Target, the FKBP-type PPIase domain of outer membrane protein MIP from Legionella pneumophila: SDTVTVEYTGRLIDGTVFDSTEKTGKPATFQVSQVIPGWTEALQLMPAGSTWEIYVPSGLAYGPRSVGGPIGPNETLIFKIHLISVKKSS

Starting antibody Fv (chains H: and L:, each numbered sequentially; target residues carry no prefix): VH: EVQLVQSGAEVKKPGESLKISCKGSGYFGIMDLIGWVRQMPGKGLEWMGIIGIFFNDIRYSPSFQGQVTISADKSITTAYLQWSSLKASDTAMYYCARKVVSLAAILVDLWGQGTLVTVSS VL: DIVMTQTPLSSPVTLGQPASISCRSSQSLLDPGWGNDLSWLQQRPGQPPRLLIYEASIRFSGVPDRFSGSGAGTDFTLKISRVEAEDVGVYYCMQDPDVLPTFGGGTKVEIK

Structure prediction before any mutation:
Amino acid sequence: SDTVTVEYTGRLIDGTVFDSTEKTGKPATFQVSQVIPGWTEALQLMPAGSTWEIYVPSGLAYGPRSVGGPIGPNETLIFKIHLISVKKSS
Amino acid sequence: EVQLVQSGAEVKKPGESLKISCKGSGYFGIMDLIGWVRQMPGKGLEWMGIIGIFFNDIRYSPSFQGQVTISADKSITTAYLQWSSLKASDTAMYYCARKVVSLAAILVDLWGQGTLVTVSS
Amino acid sequence: DIVMTQTPLSSPVTLGQPASISCRSSQSLLDPGWGNDLSWLQQRPGQPPRLLIYEASIRFSGVPDRFSGSGAGTDFTLKISRVEAEDVGVYYCMQDPDVLPTFGGGTKVEIK
Repeated sequence: SDTVTVEYTGRLIDGTVFDSTEKTGKPATFQVSQVIPGWTEALQLMPAGSTWEIYVPSGLAYGPRSVGGPIGPNETLIFKIHLISVKKSS
Repeated sequence: EVQLVQSGAEVKKPGESLKISCKGSGYFGIMDLIGWVRQMPGKGLEWMGIIGIFFNDIRYSPSFQGQVTISADKSITTAYLQWSSLKASDTAMYYCARKVVSLAAILVDLWGQGTLVTVSS
Repeated sequence: DIVMTQTPLSSPVTLGQPASISCRSSQSLLDPGWGNDLSWLQQRPGQPPRLLIYEASIRFSGVPDRFSGSGAGTDFTLKISRVEAEDVGVYYCMQDPDVLPTFGGGTKVEIK
């Protein structure tokens, strides 16, 4: 699948940040097919260079699973994603 | 680059207290957890509990709830396993392990070298 | 409450021959977005465990391609296509349906 380079911040509805590229100071790289489904859907629609804020219902994220930290079961996640670049699979 | 380094082997008597440590070096994500795993002599692996370093959220295995205390110091990326009163049956190898929680994967990818705890009278 | 059952308990194998290890869970390990939450670990004699396979079939970085994982739902298999001397050790399946994982009982692989 395609590979993207992004800067992002993930938070809960109450504002709690659970993940952010600001912590590392570096963009992150993902394969579009190998992330949570809500990200896969968004990345397929985002133009390179754009910044979107997406609300990911639990069924497109971690579902009924508690994964640790503040992310409990059935948690809706909010991401602000800046898509820096897309490298197409060849 | 990323490593988990555990404190050294311990020889203790029943009834004594003990706190062992697991220090992470290199990058740890906000959602990363460190867990503790016991391996009794000649036996398999068993999870004791797990703690989120940043959020300090703890989950114990039912078999270990109330038997040990897990804690963390995020300023030095260190997790701890404590006994208030050791028993001979606590003689085992204790490993720490990192669980990564990310958008791309959830996996236990990194293990410490182990801390041998011997409890005998 | 998920019980992981591994078979066989011991797998003596002739050097260069395949080995196959089974893991059965008491509940489905299928997870939204991730597929199956099943990992395989190797513990060589005197060493800490190391990750081989995660999400039932994805080989961890640096793991030789003679190791492969398959299966879904409740039944999973780890295969070593050609056992080498360095593959001696105990192999564990591990599930992670919630924050805290649990292990199978382990399978000892040894050269006969």

All structures and binding outcomes here are computational predictions, not measurements.

## Candidate 1

H:L103 sits among Y8, F30, I36, W39 and F79, H:A104 touches F30, and L:P97 grazes R65. What does H:L103S/H:A104N/L:P97D do?

Result: Predicted affinity falls sharply, and the starting design remains the parent sequence. No reliable complex emerges, but a small polar serine probably cannot replace leucine in this hydrophobic pocket.

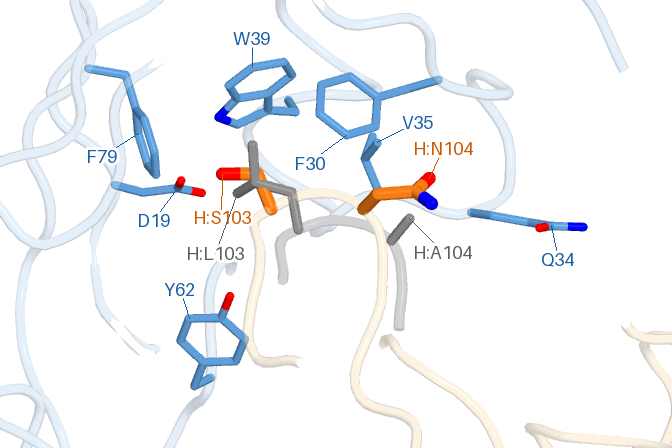
H:L103S/H:A104N near F30, W39 and F79, with old side chains gray, new ones orange and target residues blue. Dashes in these pictures mark polar contacts in a single prediction; some don't hold up in repeat predictions, and the text doesn't count them.

## Candidate 2

H:I30 contacts F18, D19 and K23, H:D57 hydrogen-bonds to the G69 backbone, and L:W34 rests against I36 and Y62. How does H:I30M/H:D57W/L:W34F fare?

Result: Predicted binding is improved, making this the parent sequence. H:M30 also reaches V17, H:W57 keeps the hydrogen bond while covering G68, and L:F34 retains both partners. Broader nonpolar contact may outweigh the packing that neighboring residues lose at G68 and G69.

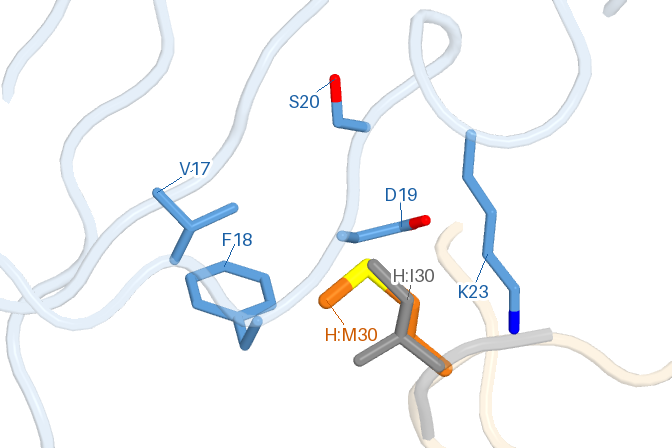
H:I30M beside V17, F18, D19 and K23.

## Candidate 3

H:F55 lies against F18 and P70, L:P32 brushes P37, and L:P97 now contacts R65. What follows from H:F55M/L:P32D/L:P97W?

Result: Predicted affinity is lower, so the parent sequence stays. L:D32 meets G59 and G63, and L:W97 stays on R65, but H:M55 loses F18 and H:W57 loses its hydrogen bond. An aromatic ring may span F18 and P70 better than methionine.

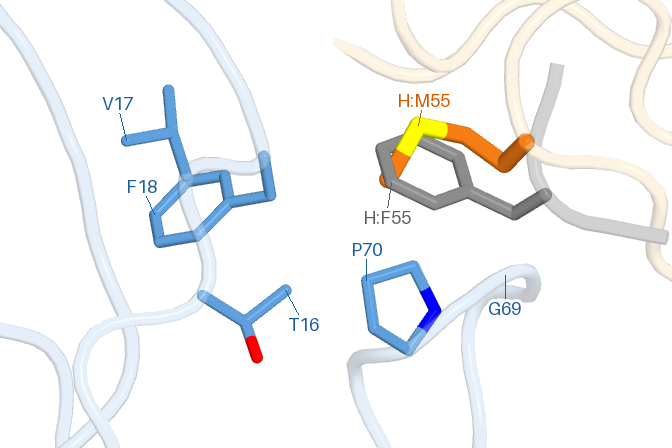
H:F55M near F18 and P70.

## Candidate 4

H:G29 skims K23, H:W57 covers G68 and G69, and L:L30 has no steady partner. Where does H:G29S/H:W57Y/L:L30Y lead?

Result: Predicted binding is reduced, and the changes are dropped. The L:Y30 backbone bonds to R65, but H:Y57 lacks the G69 hydrogen bond, and H:M30 loses V17, F18 and D19. Replacing the flexible glycine next to H:M30 may shift its loop.

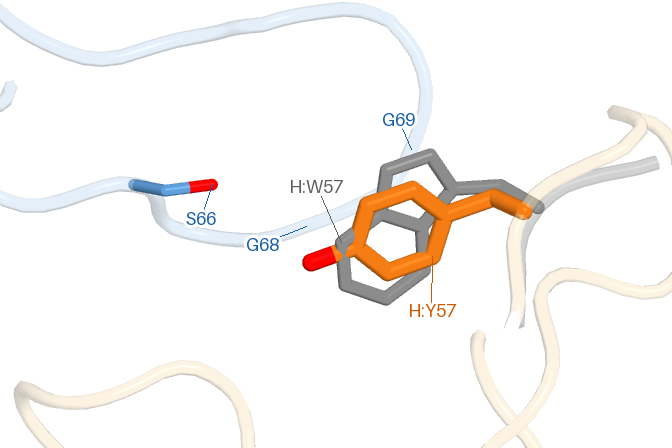
H:W57Y beside S66, G68 and G69.

## Candidate 5

H:L33 grazes V67 and G69, H:W57 bonds to G69, and L:P97 touches R65. What happens with H:L33H/H:W57Y/L:P97Y?

Result: Predicted affinity rises slightly, giving a new parent sequence. H:H33 meets G68, H:Y57 covers G69 and P70, and L:Y97 adds a backbone hydrogen bond to R65. L:P32 also settles against G59, Y62 and G63. Since candidate 4 shares H:W57Y, the accompanying changes probably explain the difference.

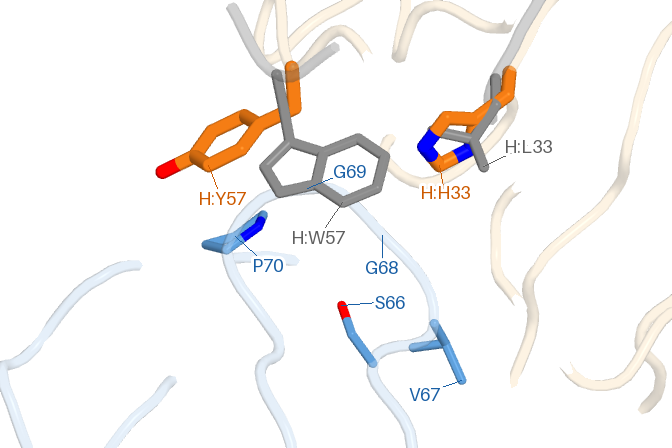
H:W57Y/H:L33H along the target loop from S66 to P70.

## Candidate 6

H:Y57 touches G69 and P70, H:L103 fills the pocket, and H:I106 contacts Y62. How does H:Y57Q/H:L103Y/H:I106Y compare?

Result: Predicted affinity is far lower, and the parent sequence is kept. H:Y103 gains F18 and a hydrogen bond to D19 but loses F30. H:Y106 trades Y62 for R65 and V67, and H:Q57 loses P70. The bulkier tyrosines may disturb how the loop seats, at a cost the new bond cannot repay.

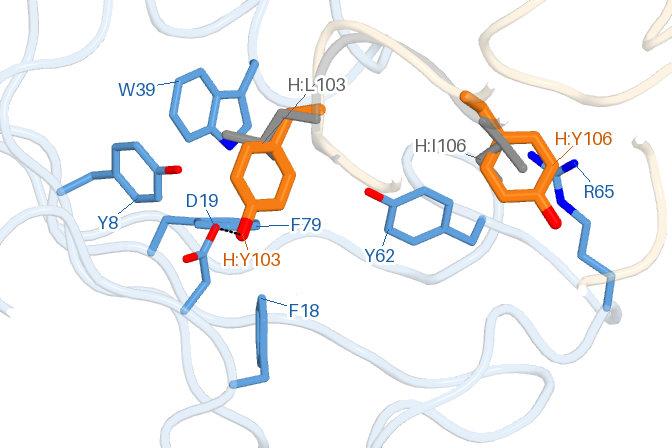
H:L103Y/H:I106Y among D19, W39, Y62 and R65.

## Candidate 7

H:Y57 lies on G69 and P70, H:A104 meets F30, and L:Y97 leans on and bonds to R65. What comes of H:Y57W/H:A104G/L:Y97F?

Result: Predicted affinity falls, so none of these carries forward. H:W57 covers G68 and G69 without a hydrogen bond, H:G104 hardly reaches F30, and L:F97 keeps only the backbone bond. Glycine may both remove useful packing and loosen the loop.

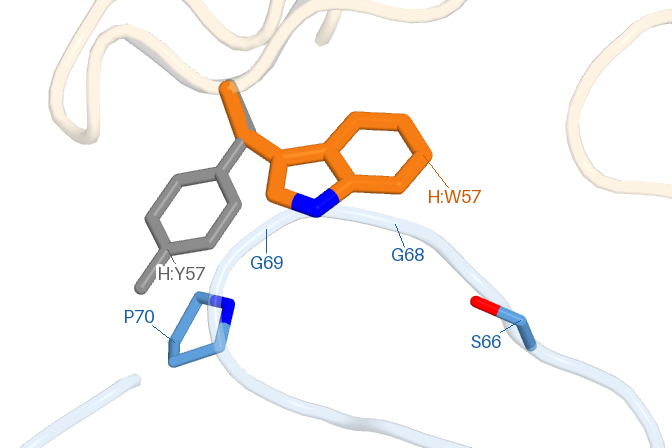
H:Y57W near G68, G69 and P70.

## Candidate 8

H:L103 occupies the pocket, and L:D37 forms a salt bridge with R65. What is the effect of H:L103I/L:D37Q?

Result: Predicted binding is essentially unchanged, and the parent sequence stands. H:I103 loses Y8 but keeps the other pocket contacts and adds a backbone bond to Y62. L:Q37 hydrogen-bonds to R65. Both replacements seem to preserve enough of the original chemistry.

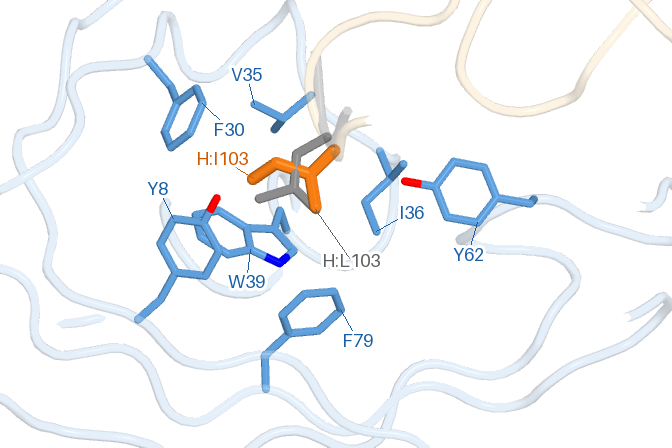
H:L103I among Y8, F30, I36, W39 and F79.

## Candidate 9

H:A104 touches F30, L:F34 contacts I36 and Y62, and L:Y97 engages R65. How does H:A104N/L:F34V/L:Y97E turn out?

Result: Predicted binding is reduced, leaving the parent sequence in place. H:N104 touches F30, Q34 and V35, but L:V34 loses I36 and Y62, and L:E97 only skims R65 and S66. Valine is probably too short to replace the ring, and the added negative charge finds no salt bridge.

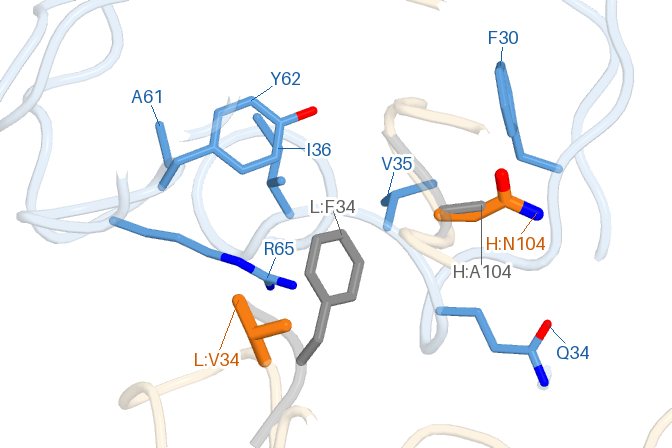
H:A104N/L:F34V near F30, I36 and Y62.

## Candidate 10

L:G33 lightly brushes V35, P37 and A61, while L:Y97 rests on and bonds to R65. What does L:G33N/L:Y97L bring?

Result: Predicted affinity is slightly higher, and this becomes the parent sequence. L:N33 contacts P37 and hydrogen-bonds to the G59 and A61 backbones, while L:L97 retains the backbone bond to R65. The asparagine amide plausibly helps, though it is not tested alone.

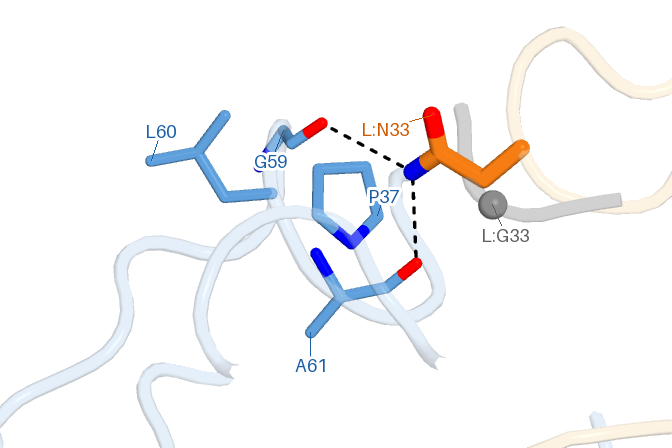
L:G33N beside P37, G59 and A61.

## Candidate 11

H:F54 lies against K23, L:D37 pairs with R65, and L:I58 makes no lasting contact. What about H:F54D/L:D37L/L:I58N?

Result: Predicted affinity stays about level, and the parent sequence is retained. H:D54 forms a salt bridge with K23, L:L37 gives up R65, and L:N58 remains without a partner. The gained and lost charge pairs may offset each other.

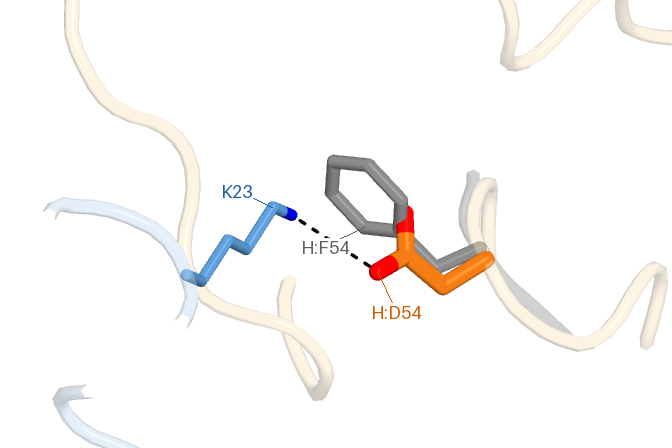
H:F54D next to K23.

## Candidate 12

H:H33 touches G68, H:Y57 now covers G68 and G69, and H:A104 meets F30. How does H:H33L/H:Y57W/H:A104M perform?

Result: A slight rise in predicted affinity makes this the parent sequence. H:L33 makes only glancing contact, H:W57 regains the G69 hydrogen bond, and H:M104 stays on F30. H:F28 also gains a backbone bond to K23. Given candidate 7, any benefit from tryptophan probably depends on the surrounding sequence.

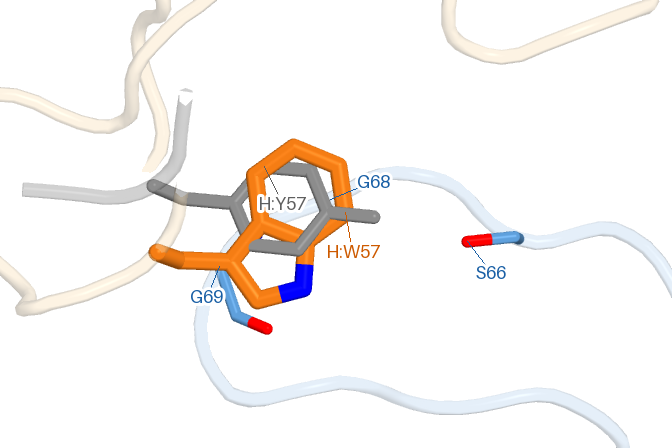
H:Y57W alongside S66, G68 and G69.

## Candidate 13

H:F54 contacts K23, H:M104 touches F30, and the L:L97 backbone bonds to R65. What happens under H:F54E/H:M104G/L:L97F?

Result: Predicted affinity is lower, and the changes are set aside. L:F97 keeps the bond, but H:E54 scarcely reaches K23 and H:G104 loses F30. As in candidate 7, the missing side chain beside F30 may contribute.

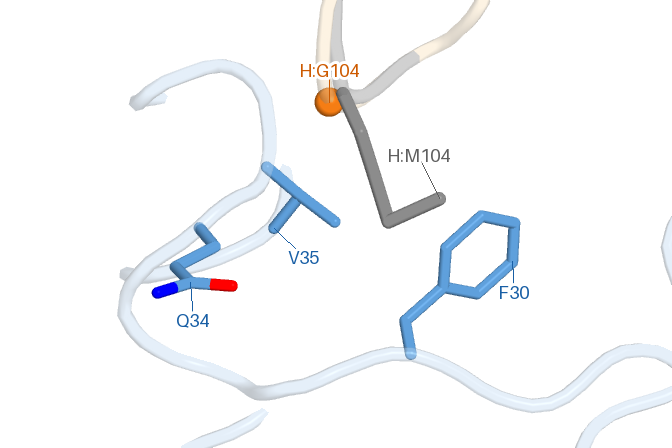
H:M104G near F30, Q34 and V35.

## Candidate 14

H:M30 spans V17, F18, D19 and K23, the H:S102 backbone bonds to Y62, and L:D31 forms a salt bridge with R65. Where does H:M30K/H:S102Y/L:D31W land?

Result: Predicted binding is greatly reduced, so the parent sequence holds. The modelled complex is too uncertain to supply contacts. Possible causes include a positive charge near K23, crowding beside the pocket, and removal of an acidic partner for R65.

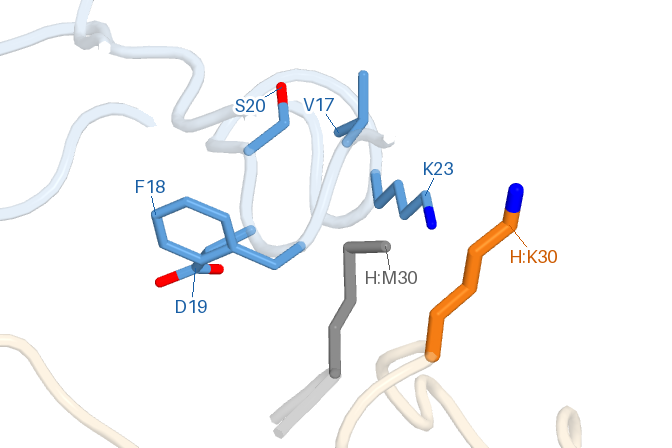
H:M30K beside V17, F18, D19 and K23.

## What the predictions favor

Candidate 12 is the best overall, with far higher predicted affinity than the start. It carries H:I30M/H:D57W/H:A104M/L:G33N/L:W34F/L:P97L.

Final sequence: VH: EVQLVQSGAEVKKPGESLKISCKGSGYFGMMDLIGWVRQMPGKGLEWMGIIGIFFNWIRYSPSFQGQVTISADKSITTAYLQWSSLKASDTAMYYCARKVVSLMAILVDLWGQGTLVTVSS VL: DIVMTQTPLSSPVTLGQPASISCRSSQSLLDPNFGNDLSWLQQRPGQPPRLLIYEASIRFSGVPDRFSGSGAGTDFTLKISRVEAEDVGVYYCMQDLDVLPTFGGGTKVEIK

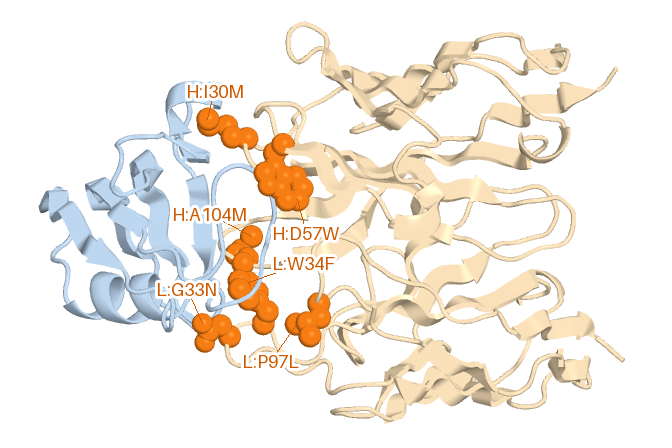
The final complex, with the target pale blue, the binder pale orange and side chains that differ from the start as orange spheres.

Because every candidate combines changes, preferences at single positions are inferences. The predictions favor a branched aliphatic residue, leucine or isoleucine, at H:103 in the aromatic pocket, with alanine or methionine at H:104 against F30. Around this anchor, they favor methionine at H:30 and aromatic rings at H:55 for F18 and P70, at H:57 for G68 and G69, and at L:34 for I36 and Y62.

Among polar contacts, they favor asparagine at L:33 facing the target backbone and aspartate at L:31 facing R65. The charge at L:37 appears more negotiable.

They disfavor combinations that put serine or tyrosine at H:103, glycine or asparagine at H:104, tyrosine at H:102 or H:106, lysine at H:30, or valine at L:34.